User: The target is DNA-binding protein HU-beta from Betaproteobacteria.

Target sequence: MNKGEFVEALADRLDVSRAQADRALSAVLDIIAEQLAEGGKVAFTGFGSFEVSERAARTGRNPQTGATIEIAASSVPKFTAGATLKAAVNK

Starting binder: SEALKRALKNFIEEMEEFNRRVDNGEEDNPLATMLTIIRRLLRFLFRNGIGSPEEAVAKLIAEQ

This is the structural model for those sequences.
């Protein structure tokens, strides 16, 4: 899914008050959160992407007690920086 | 500007640390933490008249 809603906030930037900026920011964050909650990906070309990564269930040990513990399977959000962004910040 | 470069570099560093903490099971609420980091960057970009992360990268490249 493209973020056409993000483009709308971009078009308004020259006329935005501080209060309007905060409302626009909240809307952007809500959209990203909704996409990640649905297992979706939010990508910004040249900048990077936000996506959900799956962690398999596994067995570990409590280092304090030596007891076996179960680490449940989980879905976690991840950010991957784009090559263009990495190059730009490092020259 | 130097401020833009610093903001983008700080964002990358914060996200890399976030990814490491999540991979190690050290984050109690990963989505909330990630959104907080994103919020700080977007607030900076918006206040500086930069309407998107793609625009931020393009602007930094043009300034160098």
């Amino acid at each position: 899914m493209n973020k056409g809603e993000f483009v709308e906030a971009l078009a308004d930037r020259l006329d935005v008050s501080r209060a309007q900026a905060d409302r626009a920011l909240s809307a952007v964050l809500d959209i990203i959160a909704e996409q990640l909650a649905e297992g979706g990906k939010v990508a910004f070309t040249g900048f990077g992407s936000f996506e959900v990564s799956e962690r398999a269930a596994r067995t570990g040990r409590n280092p304090q007690t030596g007891a076996t513990i179960e680490i449940a399977a989980s879905s976690v959000p991840k950010f991957t920086a784009g090559a263009t962004l990495k190059a730009a910040v490092n020259k | 500007s130097e401020a833009l470069k610093r903001a983008l570099k700080n964002f990358i560093e914060e996200m890399e640390e976030f990814n490491r903490r999540v991979d190690n099971g050290e984050e109690d609420n990963p989505l909330a933490t990630m959104l907080t980091i994103i919020r700080r960057l977007l607030r900076f970009l918006f206040r500086n008249g930069i309407g998107s992360p793609e625009e931020a990268v393009a602007k930094l490249i043009a300034e160098q």

Reply: All structures and binding effects here are computed, not measured, and may be mistaken.

User: The first round is L35I, in the binder's second helix, where the leucine touches target A33. What happens?

Reply: Predicted binding is about the same, so the starting design stays. The isoleucine keeps target A33 and also reaches L29 and I32. This hydrophobic patch seems to accept either isomer.

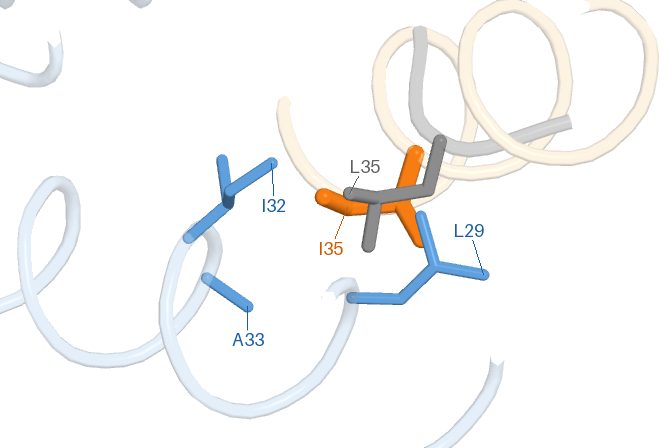
L35I with target L29, I32 and A33; the old side chain is gray, the new one orange and the target's residues blue. Each close-up shows one of several predicted models, with close polar atoms joined by dashes; the discussion ignores those that don't recur across predictions.

User: A turn along that helix, binder I38 rests against target L29, I32 and F50. What does I38T do?

Reply: The variant is expected to be a stronger binder and becomes the best design so far. Threonine keeps target L29 and F50 but gives up I32. Binder K9 and L31 gain contacts with target V89 and A33 respectively, binder R39 hydrogen-bonds to target S26, and binder F11 leaves target F50. A smaller side chain may let the surrounding helices settle more comfortably.

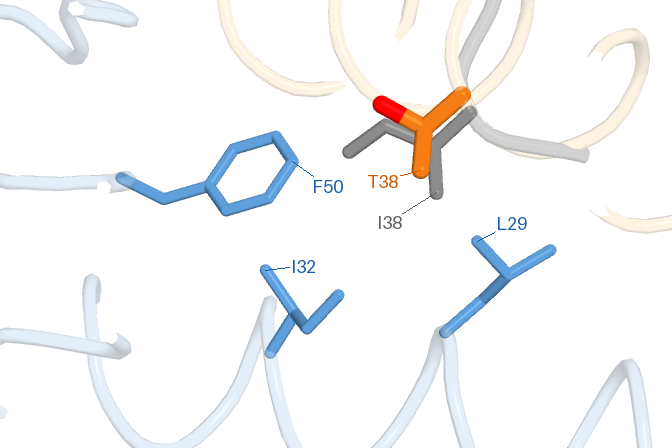
I38T beside target L29, I32 and F50.

User: With T38 in place, binder F46, late in the second helix, touches target L10. How does F46R fare?

Reply: It gives a stronger predicted binder and is carried forward. The arginine lies against target A21, binder L42 gains target V28 and L29, and binder R43 meets target L25. Binder R47 also no longer sits near the like charge of target R18. Closer packing and less repulsion could both contribute.

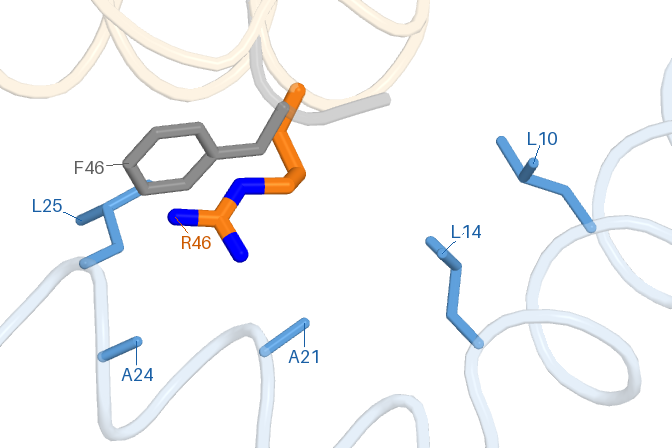
F46R among target L10, L14, A21, A24 and L25.

User: What about A3G and V22T together, in the first helix? Binder A3 has no lasting target contact, and V22 touches target V76.

Reply: The pair is expected to make a stronger binder, so both join I38T and F46R in the best design so far. G3 still has no steady partner, and T22 still touches target V76. These contacts don't explain the gain, and neither mutation can take the credit alone.

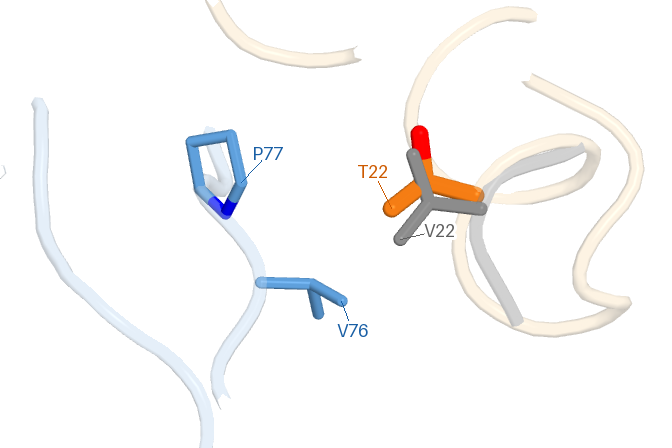
V22T with target V76 and P77.

User: In the third helix, binder V57 contacts target F47, T84 and L85. What comes of V57L?

Reply: Expected binding hardly moves, and valine stays. Leucine trades target F47 for G46 while keeping the other two. Binder L8 picks up target F47, the backbone of binder T22 hydrogen-bonds to target R55, and binder E54 loses target T45. The gains and losses may cancel.

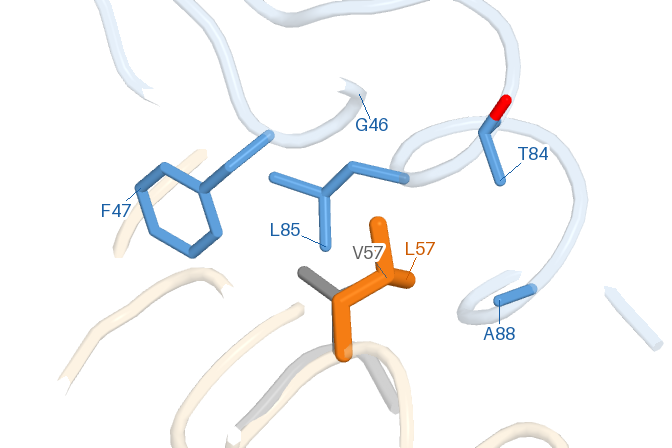
V57L with target G46, F47, T84, L85 and A88.

User: The binder's terminal Q64 lies against target K91. What is the effect of Q64E?

Reply: This is expected to be a weaker binder, so glutamine is kept. Glutamate still touches target K91 but forms no salt bridge, despite the opposite charges. Elsewhere, binder T22 gains a backbone hydrogen bond to target R55, and binder R43 loses target L25. The contacts offer no clear cause.

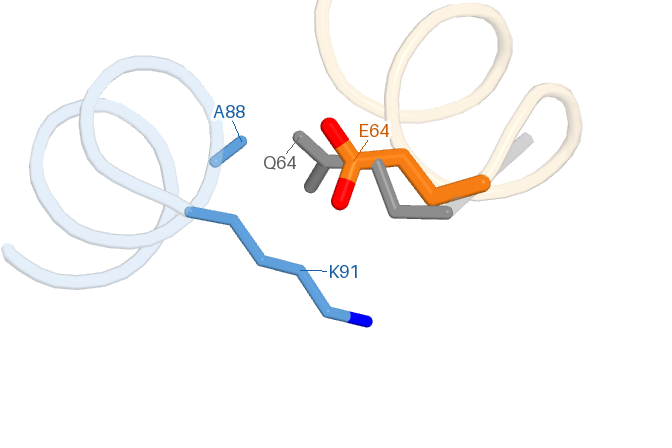
Q64E near target A88 and K91.

User: Binder K5, in the first helix, touches target V89 and hydrogen-bonds to the backbone of target K91. How about K5T?

Reply: The prediction is essentially unchanged, and K5 remains. Threonine only grazes target V89 and loses the hydrogen bond, while the backbone of binder T22 bonds to target R55. The lysine's bond may be worth little, as is common where water competes.

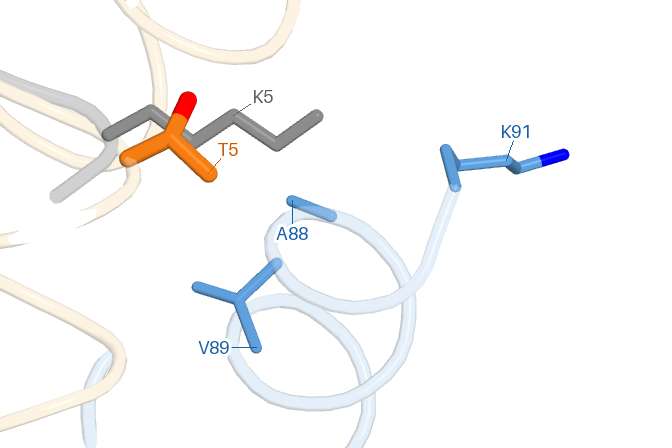
K5T alongside target A88, V89 and K91.

User: Binder I61, in the third helix, just brushes target T84 and A88. What does I61V change?

Reply: Very little in predicted binding, so it isn't adopted. Valine brushes the same residues, and binder V57 gains target G46. With so little contact here, one carbon fewer probably matters little.

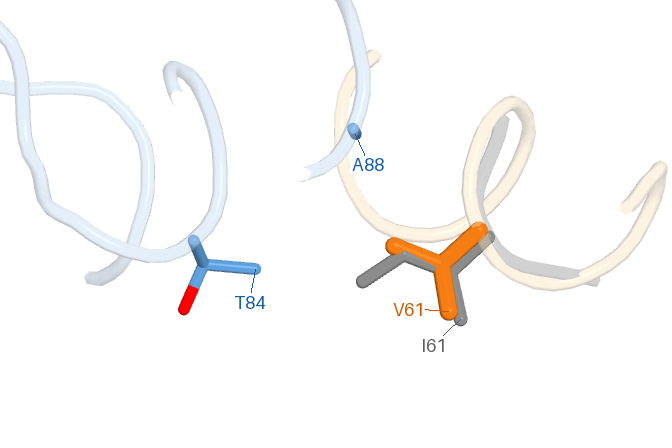
I61V with target T84 and A88.

User: In the first helix, binder N19 touches target K78 and hydrogen-bonds to the backbone of target F79. And N19E?

Reply: It is expected to bind about equally well, leaving N19 in place. Glutamate stays against target K78 and forms a salt bridge with it, but the backbone bond goes. One polar interaction appears to substitute for the other.

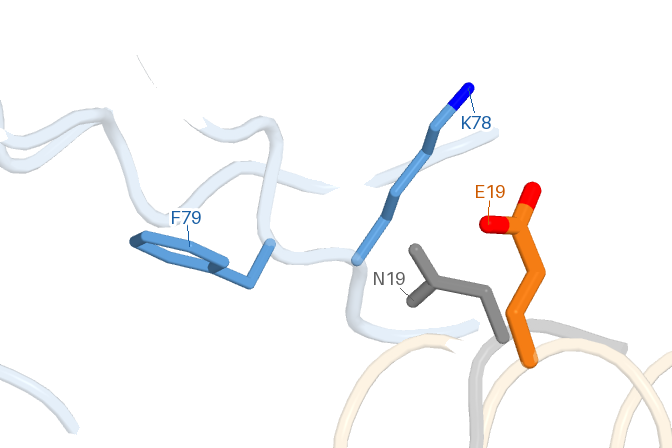
N19E beside target K78 and F79.

User: The next round is T38I, at the second-helix threonine that contacts target L29 and F50. How does it compare?

Reply: A weaker binder is predicted, so T38 stays. Isoleucine regains target I32, and binder F11, L31 and L35 gain target F50, L36 and A33 respectively. However, binder I12, T22 and L35 lose target A81, V76 and I32. Threonine is now favored in two backgrounds, perhaps because extra bulk here shifts the fit elsewhere.

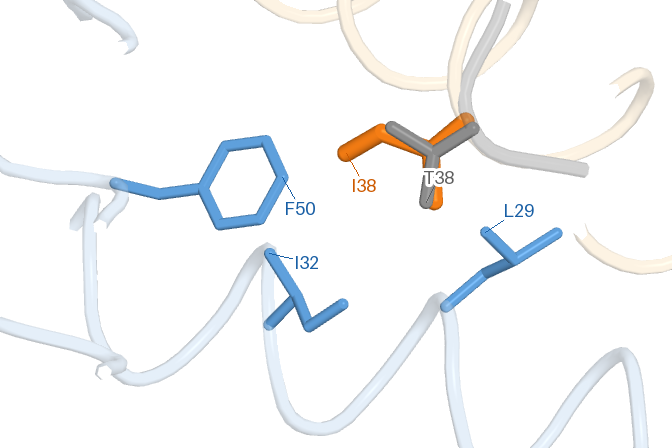
T38I with target L29, I32 and F50.

User: Binder D23, in the first helix, makes a salt bridge and a backbone hydrogen bond with target R55. Binder R39, in the second, touches target L29. What do D23W and R39W do together?

Reply: The result is expected to be a much weaker binder, and both are dropped. W23 lies against target E54, R55 and V76 with neither polar interaction. W39 moves to target L25, while binder R43 and R46 lose target L25 and A21. The lost charge pair, crowding by the large rings, or both could be responsible.

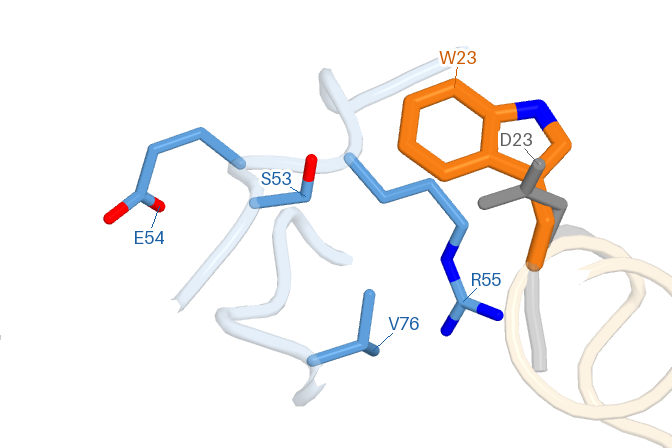
D23W among target S53, E54, R55 and V76.

User: Binder L41, in the second helix, meets target F47. What happens with L41V?

Reply: Predicted binding holds about level, and leucine is retained. The shorter valine has no consistent target contact, while binder I12 gains target K86. Other binder residues also cover target F47, which may make this contact dispensable.

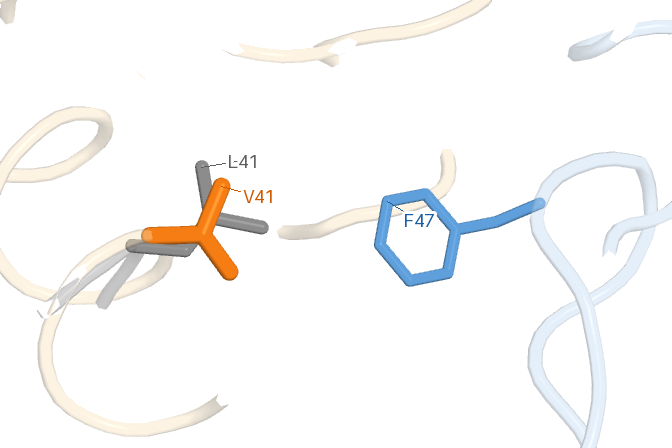
L41V with target F47.

User: And F18R, where the binder's first-helix phenylalanine rests on target P77?

Reply: Neither a stronger nor a weaker binder is expected, so F18 stays. The arginine hydrogen-bonds to the backbone of target P77, plausibly making up for the lost packing between the rings.

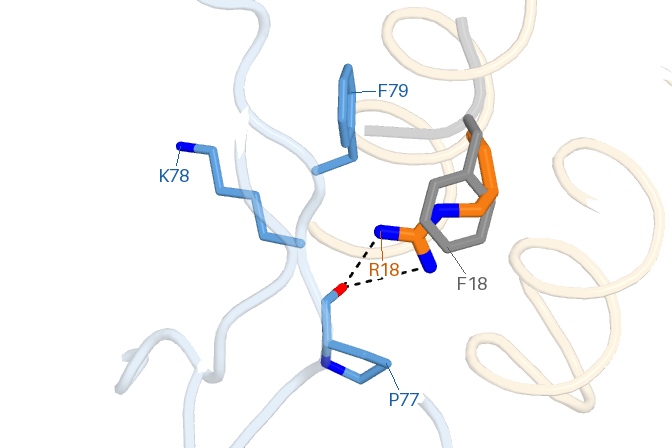
F18R near target P77, K78 and F79.

User: Binder T22 touches target V76, and binder M34, in the second helix, sits among target F50, P77, K78 and F79. How do T22E and M34Y fare together?

Reply: They give a far weaker predicted binder and are not kept. The variant has no reliable placement on the target, so its contacts can't be read. A rigid tyrosine may not fit where flexible methionine does, or glutamate may be unwelcome beside target V76. This round can't separate the two.

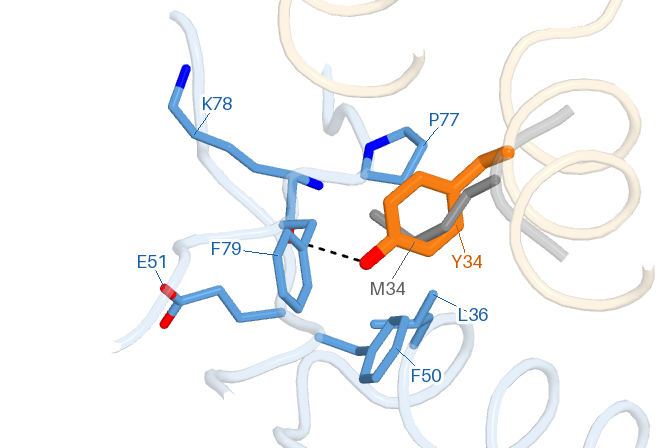
M34Y with target L36, F50, E51, P77, K78 and F79.

User: What about M15E with M34L? Binder M15, in the first helix, touches target F79, which M34 contacts along with target F50, P77 and K78.

Reply: This too is expected to be a much weaker binder, and both methionines remain. No dependable bound arrangement emerges. Placing a charge against target F79 could be costly, and branched leucine may fill the pocket poorly, but neither mutation is tested alone.

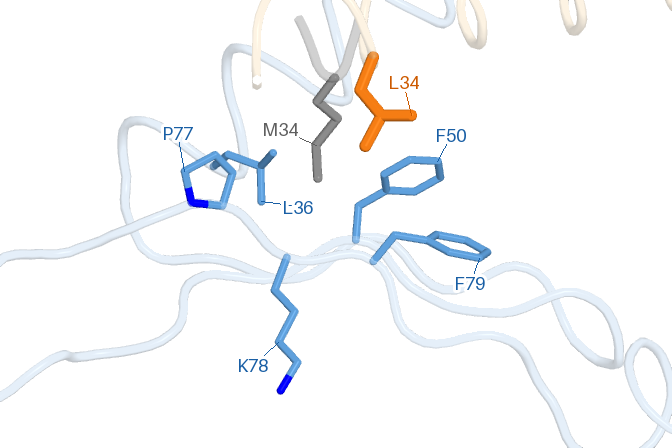
M34L laid onto the earlier design's pose, with target L36, F50, P77, K78 and F79.

User: Back at binder L41, which touches target F47, what does L41M do?

Reply: It leaves expected binding much as it is, and L41 stays. Methionine preserves the contact with target F47. Together with the valine result, this suggests a position that tolerates hydrophobic side chains of different lengths.

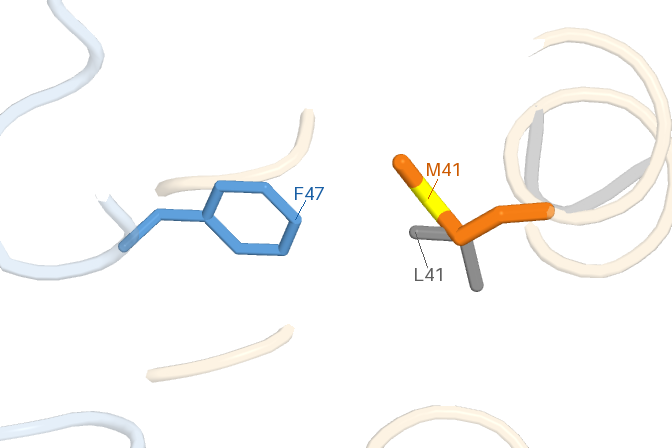
L41M beside target F47.

User: Binder R43, in the second helix, lies against target L25. What follows from R43D?

Reply: A comparable binder is predicted, so arginine is kept. Aspartate only skims target L25, and binder T22 gains a backbone hydrogen bond to target R55. Since even reversing the charge is tolerated, this side chain probably contributes little.

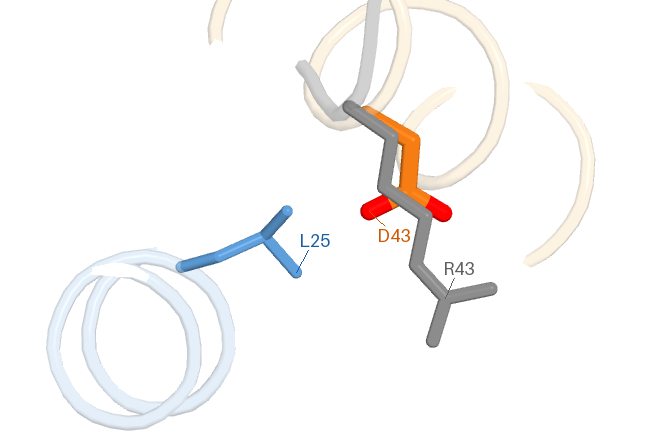
R43D with target L25.

User: How does D23P turn out, at the first-helix aspartate that holds target R55 by a salt bridge and a backbone hydrogen bond?

Reply: The variant is expected to be a far weaker binder, so D23 stays. Its position on the target is too uncertain to assign contacts. Proline removes the charge and can distort a helix. Both variants that replace D23 fare badly, which suggests the link to target R55 matters, though each also brings other changes.

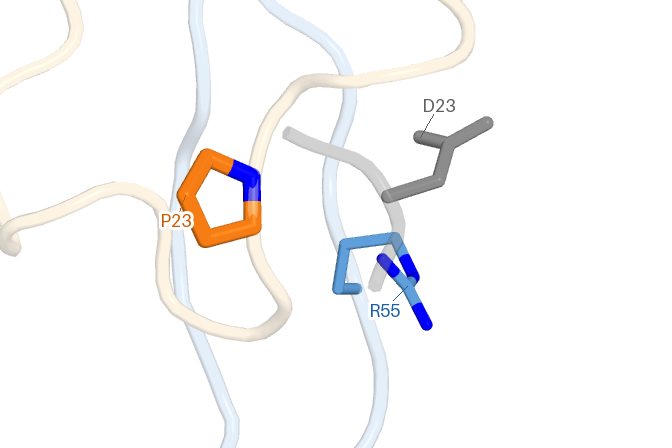
D23P laid onto the earlier design's pose, with target R55.

User: Binder E54, in the third helix, contacts target F44 and T45. What is the result of E54F?

Reply: A much weaker binder is expected, and glutamate is retained. Phenylalanine loses target F44 and scarcely reaches T45, while binder R43 loses target L25. The rigid ring may be unable to lie where the flexible glutamate does, even with an aromatic neighbor available.

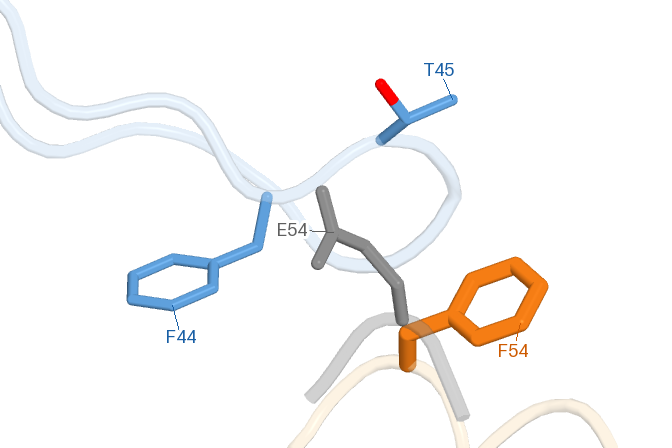
E54F near target F44 and T45.

User: Which design comes out best overall?

Reply: The one carrying A3G, V22T, I38T and F46R. It is expected to be a much stronger binder than the starting design, and its interface is predicted with confidence.

Final binder: SEGLKRALKNFIEEMEEFNRRTDNGEEDNPLATMLTITRRLLRFLRRNGIGSPEEAVAKLIAEQ

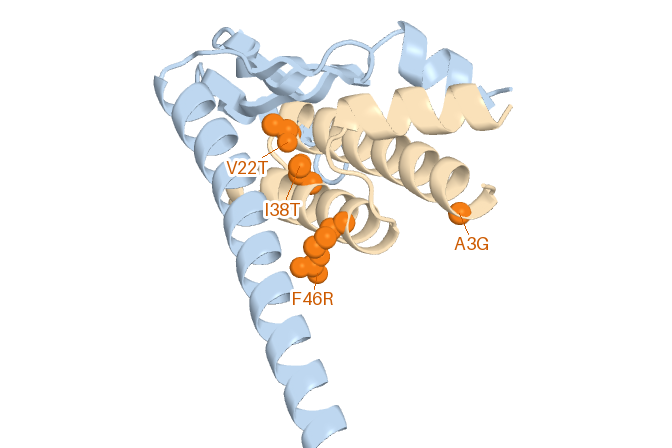
The whole final complex, with the target pale blue, the binder pale orange and the side chains that differ from the start as orange spheres.

User: What does this target want from a binder?

Reply: The predictions favor a broad hydrophobic face with a few polar anchors. Binder F11, M15 and M34 cover target F79, with M34 also reaching target F50 and P77. Binder L8, I12, V57 and L60 meet the target helix around L85 and V89, while binder L35 and L42 meet the one around L29. Several of these are never mutated, so their importance is inferred from contacts.

On the binder, the predictions prefer threonine to isoleucine at 38, and arginine to phenylalanine at 46, where the final model shows a salt bridge to target D22. They favor G3 and T22 as a pair, and keeping D23 opposite target R55, E54 against target F44 and T45, and neutral Q64. Binder positions 5, 18, 19, 35, 41, 43, 57 and 61 tolerate the replacements tried, without gain.

They argue against proline at 23, phenylalanine at 54 and glutamate at 64, and against the pairs D23W with R39W, T22E with M34Y, and M15E with M34L. Every variant that adds an aromatic ring is predicted to bind far more weakly, so fit appears to count for more than bulk at those sites.